# Reshaping a nanobody against a Weissella cysteine desulfurase

The starting design was a 124-residue nanobody, modelled against a Weissella protein annotated as a cysteine desulfurase, possibly just one domain of it. Every structure and binding effect described here came from computation, not experiment. Residues are numbered sequentially along each chain, not by an antibody scheme.

Target sequence: MAFEKEIKIPGDDRTYVISPRIRRYALTDTGFVNQKNGTFVMERSLEPMKPITGAVKLKVVVNGTLDGMKIKTLNPAGTVTVNLFKMKDNAEMVELYHFYLEELIQREIIDEK

Starting nanobody: QVQLQESGGGLVQAGDSLRLSCAASGRSPILLTRGWFRQAPGKEREFVAGIRLFNGKTHYADFVKGRFTISRDNVKNTVYLQMNSLKPEDTAVYYCAAVPSVIEFDSEDEYDYWGQGTQVTVSS

Predicted complex (target, then binder):
């Protein structure tokens, strides 16, 4: 599970790159939490009426040097990667997923390639 | 840390239009559900309209009857209420409200953030 500069998520036709303008304060302002190992982690529920603990979720991790990231879509337990685009009744889930990534683009954390 | 600021209220004649704006300062947390409520003198505050920021889904109170339209500008972090064909009964203080989760649009107690209100007065 290596940090990458460029991420393509299975089923998504968009490609995301870590922004060269990324700043530590933008990460904390957008809800990333700095971990003891120096990484920054953000999690968001992708199921509109469910809290994060019981929902399919988006997880974004940025390394401490701010030059690599991981983007995953995970089952409710946070243990298994899922393909949102093959899930049943996924329309709002996909809409939320894209909405959250667009917010990261607007906050200059990632860019769309 | 998020604050909501309404604008666009005022005094108008029956039949006129007004556009209310609600700007949210800051981008954390992301406010997934936005709504408008109103309170007329001597009455309880009531739901007017709501919108989801991520897909634009809307819901309106029955009394709106197509006269009002809620919309969003995600880049400006702002929602709008276009109020057409105003009636004296629409006279109220209009409040915007927001919450970082998806809730039933008219569930007033579930909104976490509230603006200070803007007065709309519709004279005969």
């Amino acid at each position: 599970m290596a940090f990458e500069k460029e991420i393509k998520i299975p089923g998504d036709d968009r490609t995301y790159v870590i922004s060269p303008r990324i700043r530590r304060y933008a990460l904390t302002d957008t809800g990333f939490v700095n971990q003891k190992n120096g990484t920054f982690v953000m999690e968001r529920s992708l199921e509109p009426m469910k809290p994060i603990t019981g929902a399919v979720k988006l997880k974004v991790v940025v390394n401490g040097t701010l030059d690599g990231m991981k983007i995953k879509t995970l089952n409710p337990a946070g243990t298994v990667t899922v393909n949102l685009f093959k899930m049943k009744d996924n329309a709002e889930m996909v809409e939320l997923y894209h909405f959250y990534l667009e917010e990261l683009i607007q906050r200059e954390i990632i860019d769309e390639k | 840390q998020v604050q909501l600021q309404e604008s666009g209220g005022g005094l108008v004649q029956a039949g006129d239009s007004l556009r209310l704006s609600c700007a949210a300062s800051g981008r954390s947390p992301i406010l997934l559900t936005r709504g408008w409520f109103r309170q007329a003198p001597g009455k309880e505050r009531e739901f007017v309209a709501g919108i989801r920021l991520f897909n634009g889904k809307t819901h309106y109170a029955d009394f709106v009857k197509g006269r009002f339209t809620i919309s969003r500008d995600n880049v400006k972090n702002t929602v709008y209420l276009q109020m057409n064909s105003l009636k004296p009964e629409d006279t109220a203080v209009y409040y915007c409200a927001a919450v970082p989760s998806v809730i039933e649009f008219d569930s007033e107690d579930e909104y976490d953030y509230w603006g200070q209100g803007t007065q709309v007065t519709v004279s005969s």

The nanobody sat against a largely helical surface. Its Ile30 and Leu32 in CDR1 and Leu53 and Phe54 in CDR2 gathered around target Phe99, reaching Leu96 and Tyr100 on either side. Binder Arg27 formed a salt bridge with target Glu103, while binder Ser28 and Asn55 hydrogen-bonded to the target's Asp29 backbone and Glu95, respectively. From CDR3, Val102 rested on the target loop residues Pro48 and Met49.

A script chose the substitutions, all in the nanobody, and each step was compared with the best design up to then, the parent sequence. Substitutions came in pairs, so their individual effects could only be inferred.

1. L32I/R34M improved predicted binding and became the parent sequence. In CDR1, Leu32 had touched target Leu96 and Phe99, whereas the differently branched isoleucine met Phe99 and Tyr100. Binder position 34 had no lasting target contact as arginine or methionine. The gain could have come from the shifted packing or an indirect effect of removing the charge.

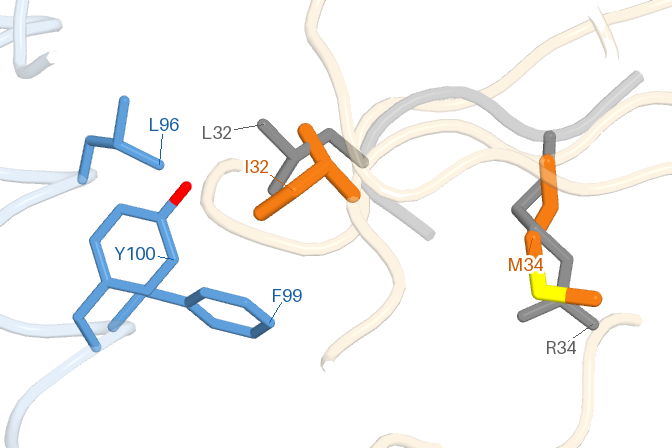
L32I/R34M near target Leu96, Phe99 and Tyr100, with old side chains in gray, new ones in orange and target residues in blue. Throughout, dashed lines are the polar contacts of just the one model drawn; some don't hold up in repeat predictions, and the text doesn't count them.

2. S28N/N55L gave a much poorer predicted binder. Binder Ser28 had only grazed target Asp29 and Arg107, but Asn55 in CDR2 had hydrogen-bonded to target Glu95, which a leucine side chain cannot do. The variant could not be placed reliably on the target, so its contacts were unknown.

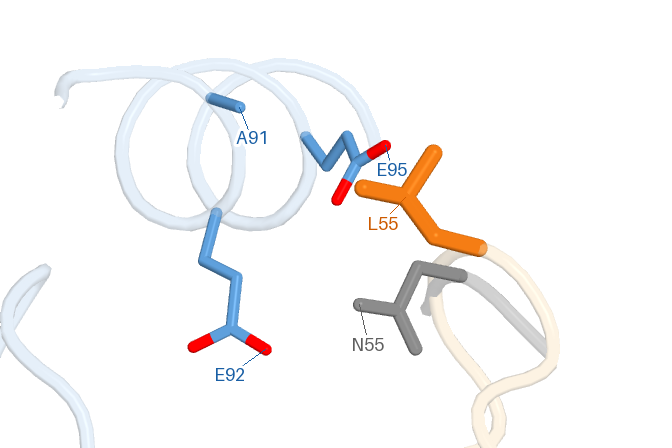
N55L, overlaid on the earlier design's pose, with target Ala91, Glu92 and Glu95.

3. With F54P/I103T, predicted binding was sharply reduced, and the binding mode became uncertain. Binder Phe54 had lain against target Glu95, Leu96 and Phe99, while Ile103 in CDR3 had no regular partner. Proline removes the broad aromatic surface and constrains the backbone, making it the likelier cause.

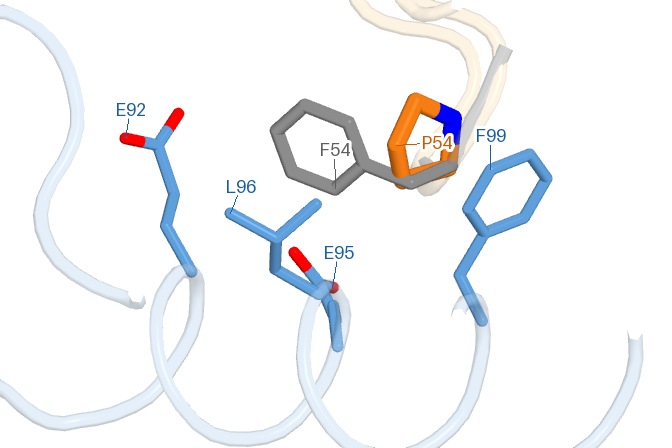
F54P, overlaid on the earlier design's pose, with target Glu92, Glu95, Leu96 and Phe99.

4. L31F/S107R produced a much better predicted binder and was carried forward. Binder position 31 only brushed target Phe99 before and after, and binder position 107 made no steady contact, so direct interactions did not explain the gain. Elsewhere, binder Arg27 settled against target Tyr25 and the Pro29 backbone hydrogen-bonded to target Arg107, while binder Asn55 let go of Glu95. CDR1 may have become better seated.

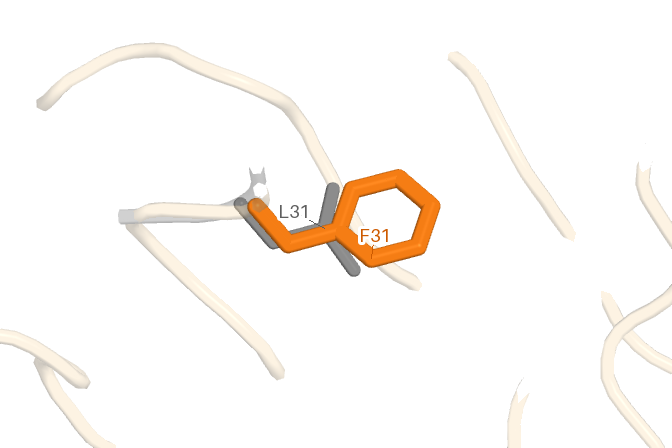
L31F, with no target residue close enough to be drawn.

5. P29G/F31I greatly reduced predicted binding. Binder Pro29 had hydrogen-bonded through its backbone to target Arg107, and glycine instead paired with the backbone of target Asp29. Ile31, like Phe31, scarcely reached target Phe99. Binder Arg27 lost target Tyr25 and Ser28 lost its backbone bond to target Arg107, although Asn55 regained Glu95. Trading rigid proline for flexible glycine may have loosened CDR1.

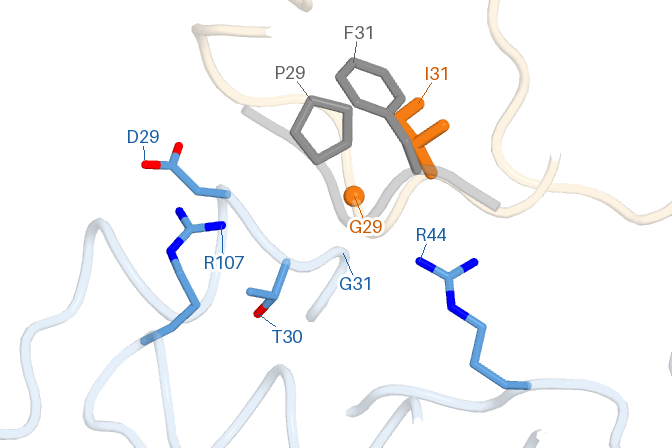
P29G/F31I with target Asp29, Thr30, Gly31, Arg44 and Arg107.

6. The S28N/F54V variant was a far poorer predicted binder, with no dependable placement. Binder Ser28 had bonded to target Arg107 through its backbone, which asparagine could in principle also do. Valine, however, is probably too short to span target Glu95, Leu96 and Phe99 as Phe54 had.

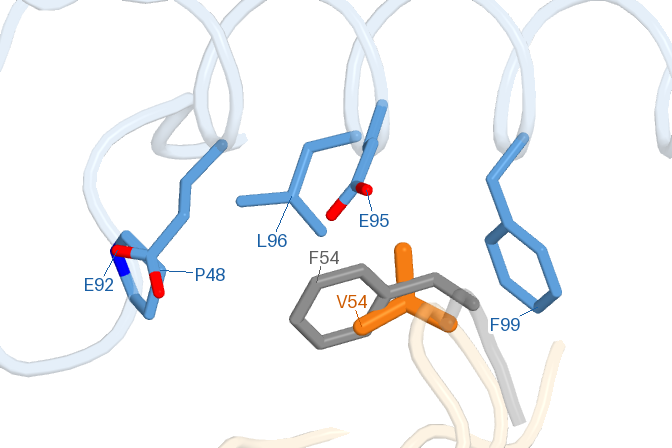
F54V with target Pro48, Glu92, Glu95, Leu96 and Phe99.

7. After F54L/N55Y, predicted binding was heavily reduced and the complex was poorly defined. Leucine kept binder position 54 hydrophobic but lacked the flat ring that had covered target Leu96 and Phe99. Binder Asn55 had been only lightly in touch with target Glu92 and Glu95, though a bulky tyrosine might have crowded that edge.

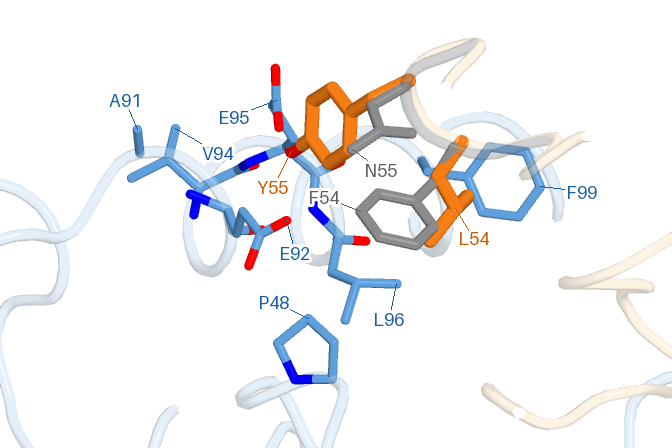
F54L/N55Y, overlaid on the earlier design's pose, with target residues including Glu92, Glu95, Leu96 and Phe99.

8. I30T/I32F made the nanobody a much poorer predicted binder. Binder Ile30 had nestled among target Thr30, Phe99, Tyr100 and Glu103, with Ile32 beside it on the same aromatic rings. No trustworthy pose emerged. Threonine would bring a hydroxyl into a largely nonpolar contact, and phenylalanine may have been too large for the neighbouring space.

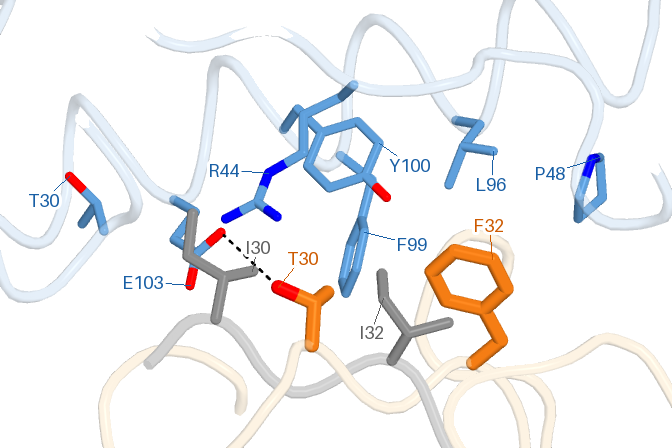
I30T/I32F with target residues including Thr30, Leu96, Phe99, Tyr100 and Glu103.

9. Predicted binding was greatly reduced by I30R/L53K, and the nanobody's position was left in doubt. Binder Ile30 and Leu53 had both leaned on target Phe99. Although arginine might have paired with target Glu103, long charged side chains were probably poor replacements for compact hydrocarbon around that ring.

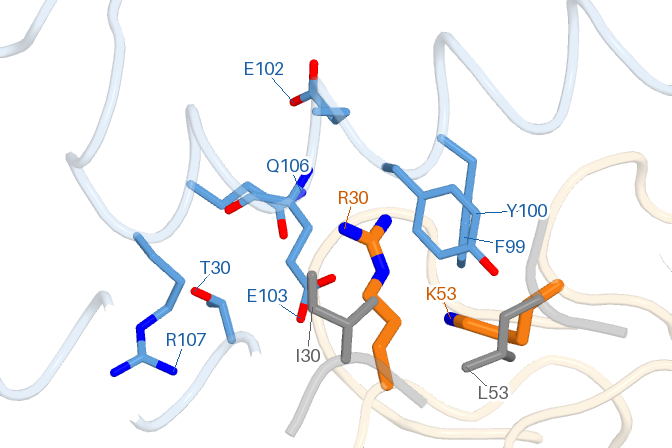
I30R/L53K with target residues including Phe99, Tyr100, Glu103 and Arg107.

10. F31Y/L53D likewise yielded a far poorer predicted binder without a clear pose. Tyrosine added just a hydroxyl to binder Phe31, which had hardly met the target. Aspartate put a charge where binder Leu53 had covered target Phe99, and the cost of pulling a carboxylate out of water makes it the stronger suspect.

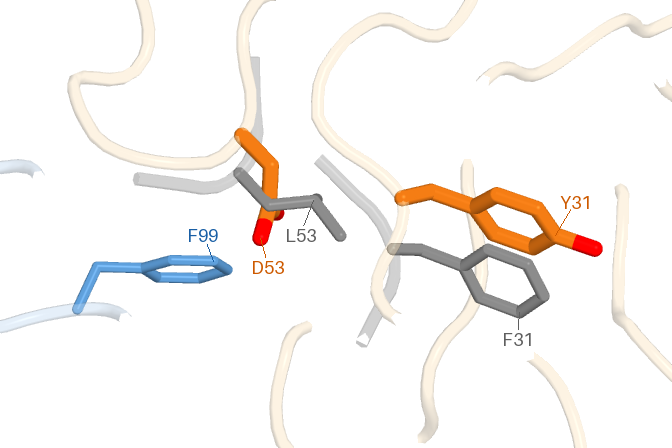
F31Y/L53D with target Phe99.

11. For I30V/I32E, predicted binding was much reduced. The shorter binder Val30 kept target Thr30, Phe99 and Glu103 but no longer reached Tyr100. Binder Glu32 touched and hydrogen-bonded to Tyr100, but gave up the Phe99 contact that isoleucine had made. Binder Asn55 recovered its bond to target Glu95, and Val102 left target Pro48. The added hydrogen bonds apparently did not make up for the lost hydrophobic packing.

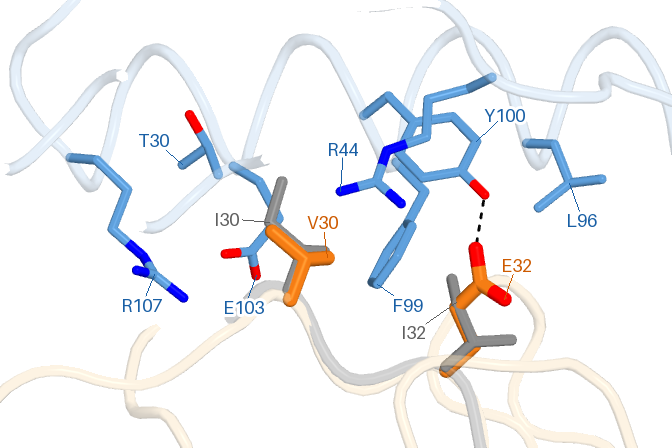
I30V/I32E with target residues including Thr30, Phe99, Tyr100 and Glu103.

12. I32L/R52L was a better predicted binder and became the new parent sequence. Restored to binder position 32, leucine kept target Phe99 and Tyr100 and also reached Leu96. Position 52 in CDR2 had no persistent target contact as either residue, and a salt bridge between binder Lys57 and target Glu92 disappeared. Wider hydrophobic coverage may have helped, but isoleucine had been part of the gain in step 1, so R52L could equally have been responsible.

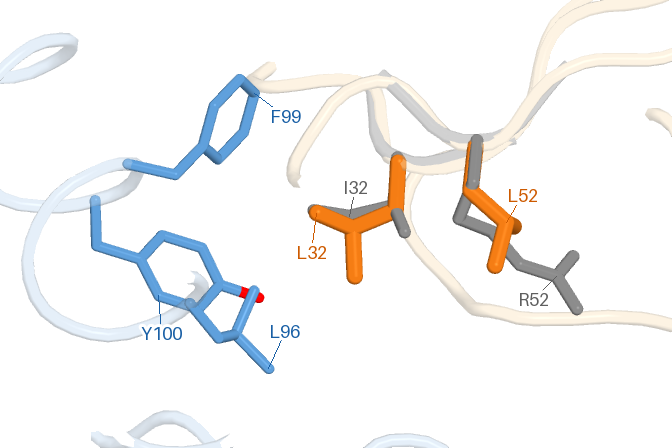
I32L/R52L with target Leu96, Phe99 and Tyr100.

13. R27L/S28T reduced predicted binding. Binder Arg27 had lain along target Tyr25 and formed a salt bridge with Asp29, whereas leucine kept only a nonpolar contact with Asp29. Binder Thr28 preserved the backbone bond to target Arg107 and added hydrogen bonding to that residue. Losing arginine's reach and charge plausibly outweighed that addition.

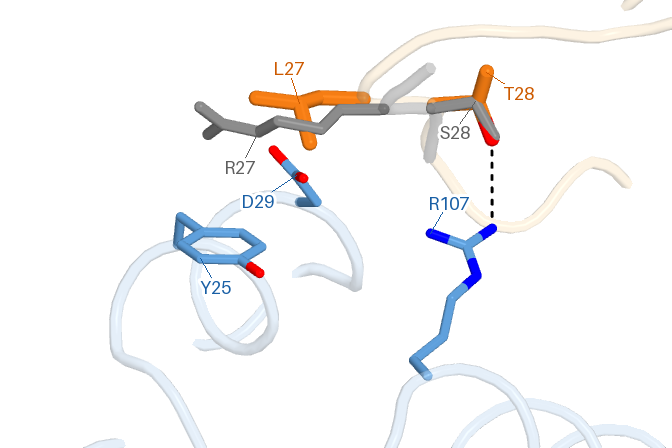
R27L/S28T with target Tyr25, Asp29 and Arg107.

14. With I30G/L32Y, the nanobody was a much poorer predicted binder and could not be positioned with confidence. Glycine removed the binder side chain that had filled the space among target Thr30, Phe99, Tyr100 and Glu103. Tyrosine, like phenylalanine earlier, may have been too bulky where binder Leu32 had fitted against Leu96, Phe99 and Tyr100.

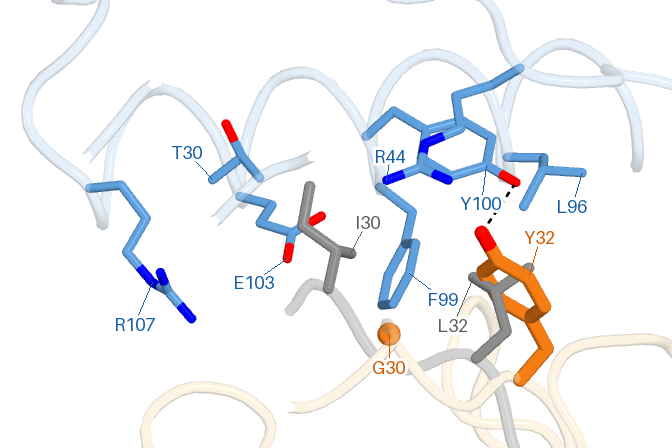
I30G/L32Y with target residues including Thr30, Leu96, Phe99 and Tyr100.

15. I30P/F54N left predicted binding severely reduced and the pose unresolved. Binder Ile30 and Phe54 had flanked target Phe99, with Phe54 also touching Pro48, Glu95 and Leu96. Proline could have distorted CDR1, and the smaller, polar asparagine offered little to that hydrophobic surface.

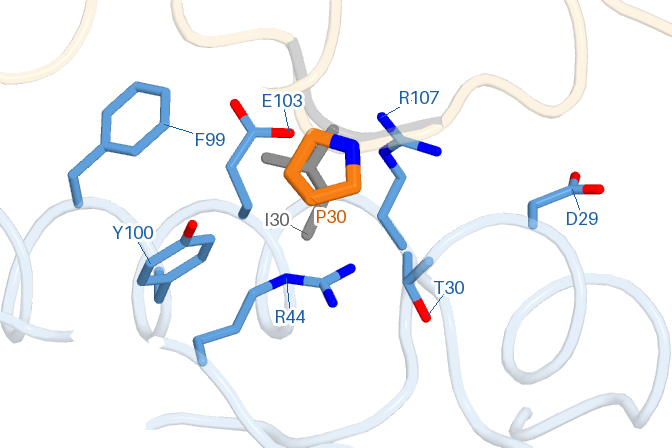
I30P, overlaid on the earlier design's pose, with target residues including Thr30, Phe99, Tyr100 and Glu103.

16. A far poorer predicted binder came from I30D/V102L, again with uncertain geometry. Aspartate replaced binder Ile30 with a negative charge beside the target's aromatic rings and acidic Glu103, a likely mismatch. Binder Val102 had rested on target Pro48, and whether leucine would fit there remained open.

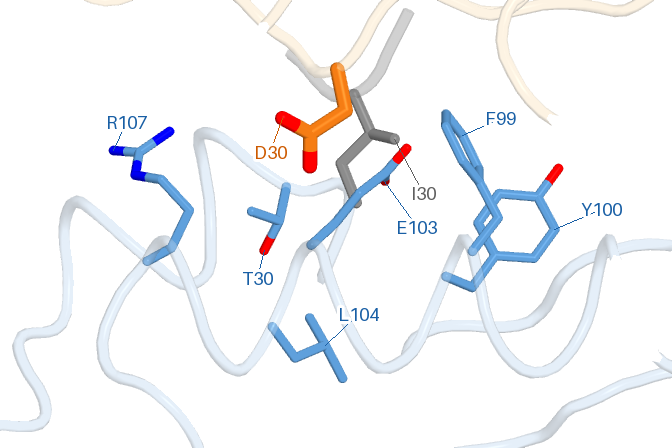
I30D with target Thr30, Phe99, Tyr100, Glu103, Leu104 and Arg107.

17. Following L32I/N55M, predicted binding was strongly reduced. Binder Ile32 held target Phe99 and Tyr100 but lost Leu96. Met55 lay against target Glu92, which asparagine had only skimmed, and the backbone hydrogen bond between framework Asn74 and target Gln106 vanished. Since earlier parent sequences had accommodated Ile32, a greasy methionine beside the target's glutamates may have contributed.

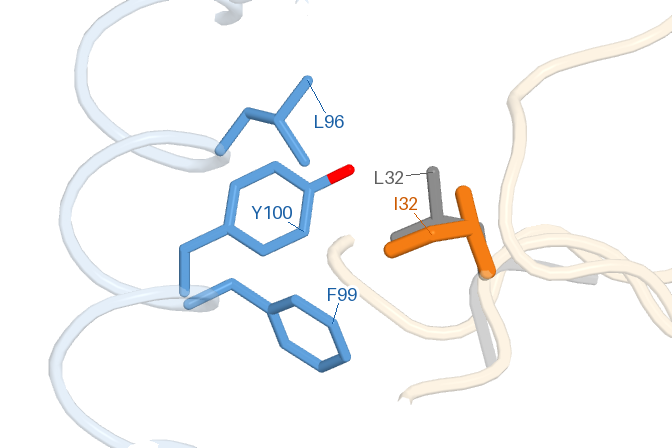
L32I with target Leu96, Phe99 and Tyr100.

The best design overall came from step 12 and was a much better predicted binder than the start, with a confidently modelled interface. It carried L31F/R34M/R52L/S107R, with Leu32 back as it began. None of those substituted residues made substantial target contact, so any benefit was probably indirect.

Final nanobody: QVQLQESGGGLVQAGDSLRLSCAASGRSPIFLTMGWFRQAPGKEREFVAGILLFNGKTHYADFVKGRFTISRDNVKNTVYLQMNSLKPEDTAVYYCAAVPSVIEFDREDEYDYWGQGTQVTVSS

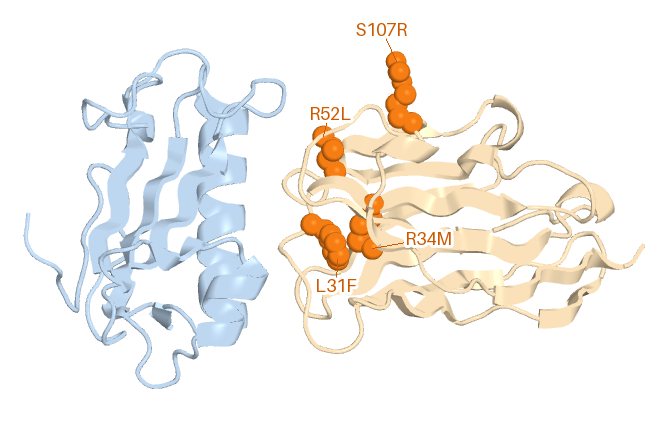
The final complex, with the target in pale blue, the binder in pale orange and side chains that differ from the start as orange spheres.

For this target, the predictions favored close hydrophobic coverage of Phe99 and its neighbours Leu96 and Tyr100. On the binder, that meant isoleucine at 30, leucine or isoleucine at 32, leucine at 53 and phenylalanine at 54, with Val102 against target Pro48. Around that core, they favored binder Arg27 reaching target Tyr25 and Asp29, the Ser28 and Pro29 backbone bonded to target Arg107, and framework Asn74 bonded to target Gln106.

The predictions argued against charged, polar or undersized residues in the core, aromatics at binder position 32, glycine at 29 and large hydrophobic residues at 55, although each was tried only alongside another substitution. Hydrogen bonds and salt bridges to target Glu92 and Glu95 appeared dispensable, and were not worth trading for the packing around Phe99.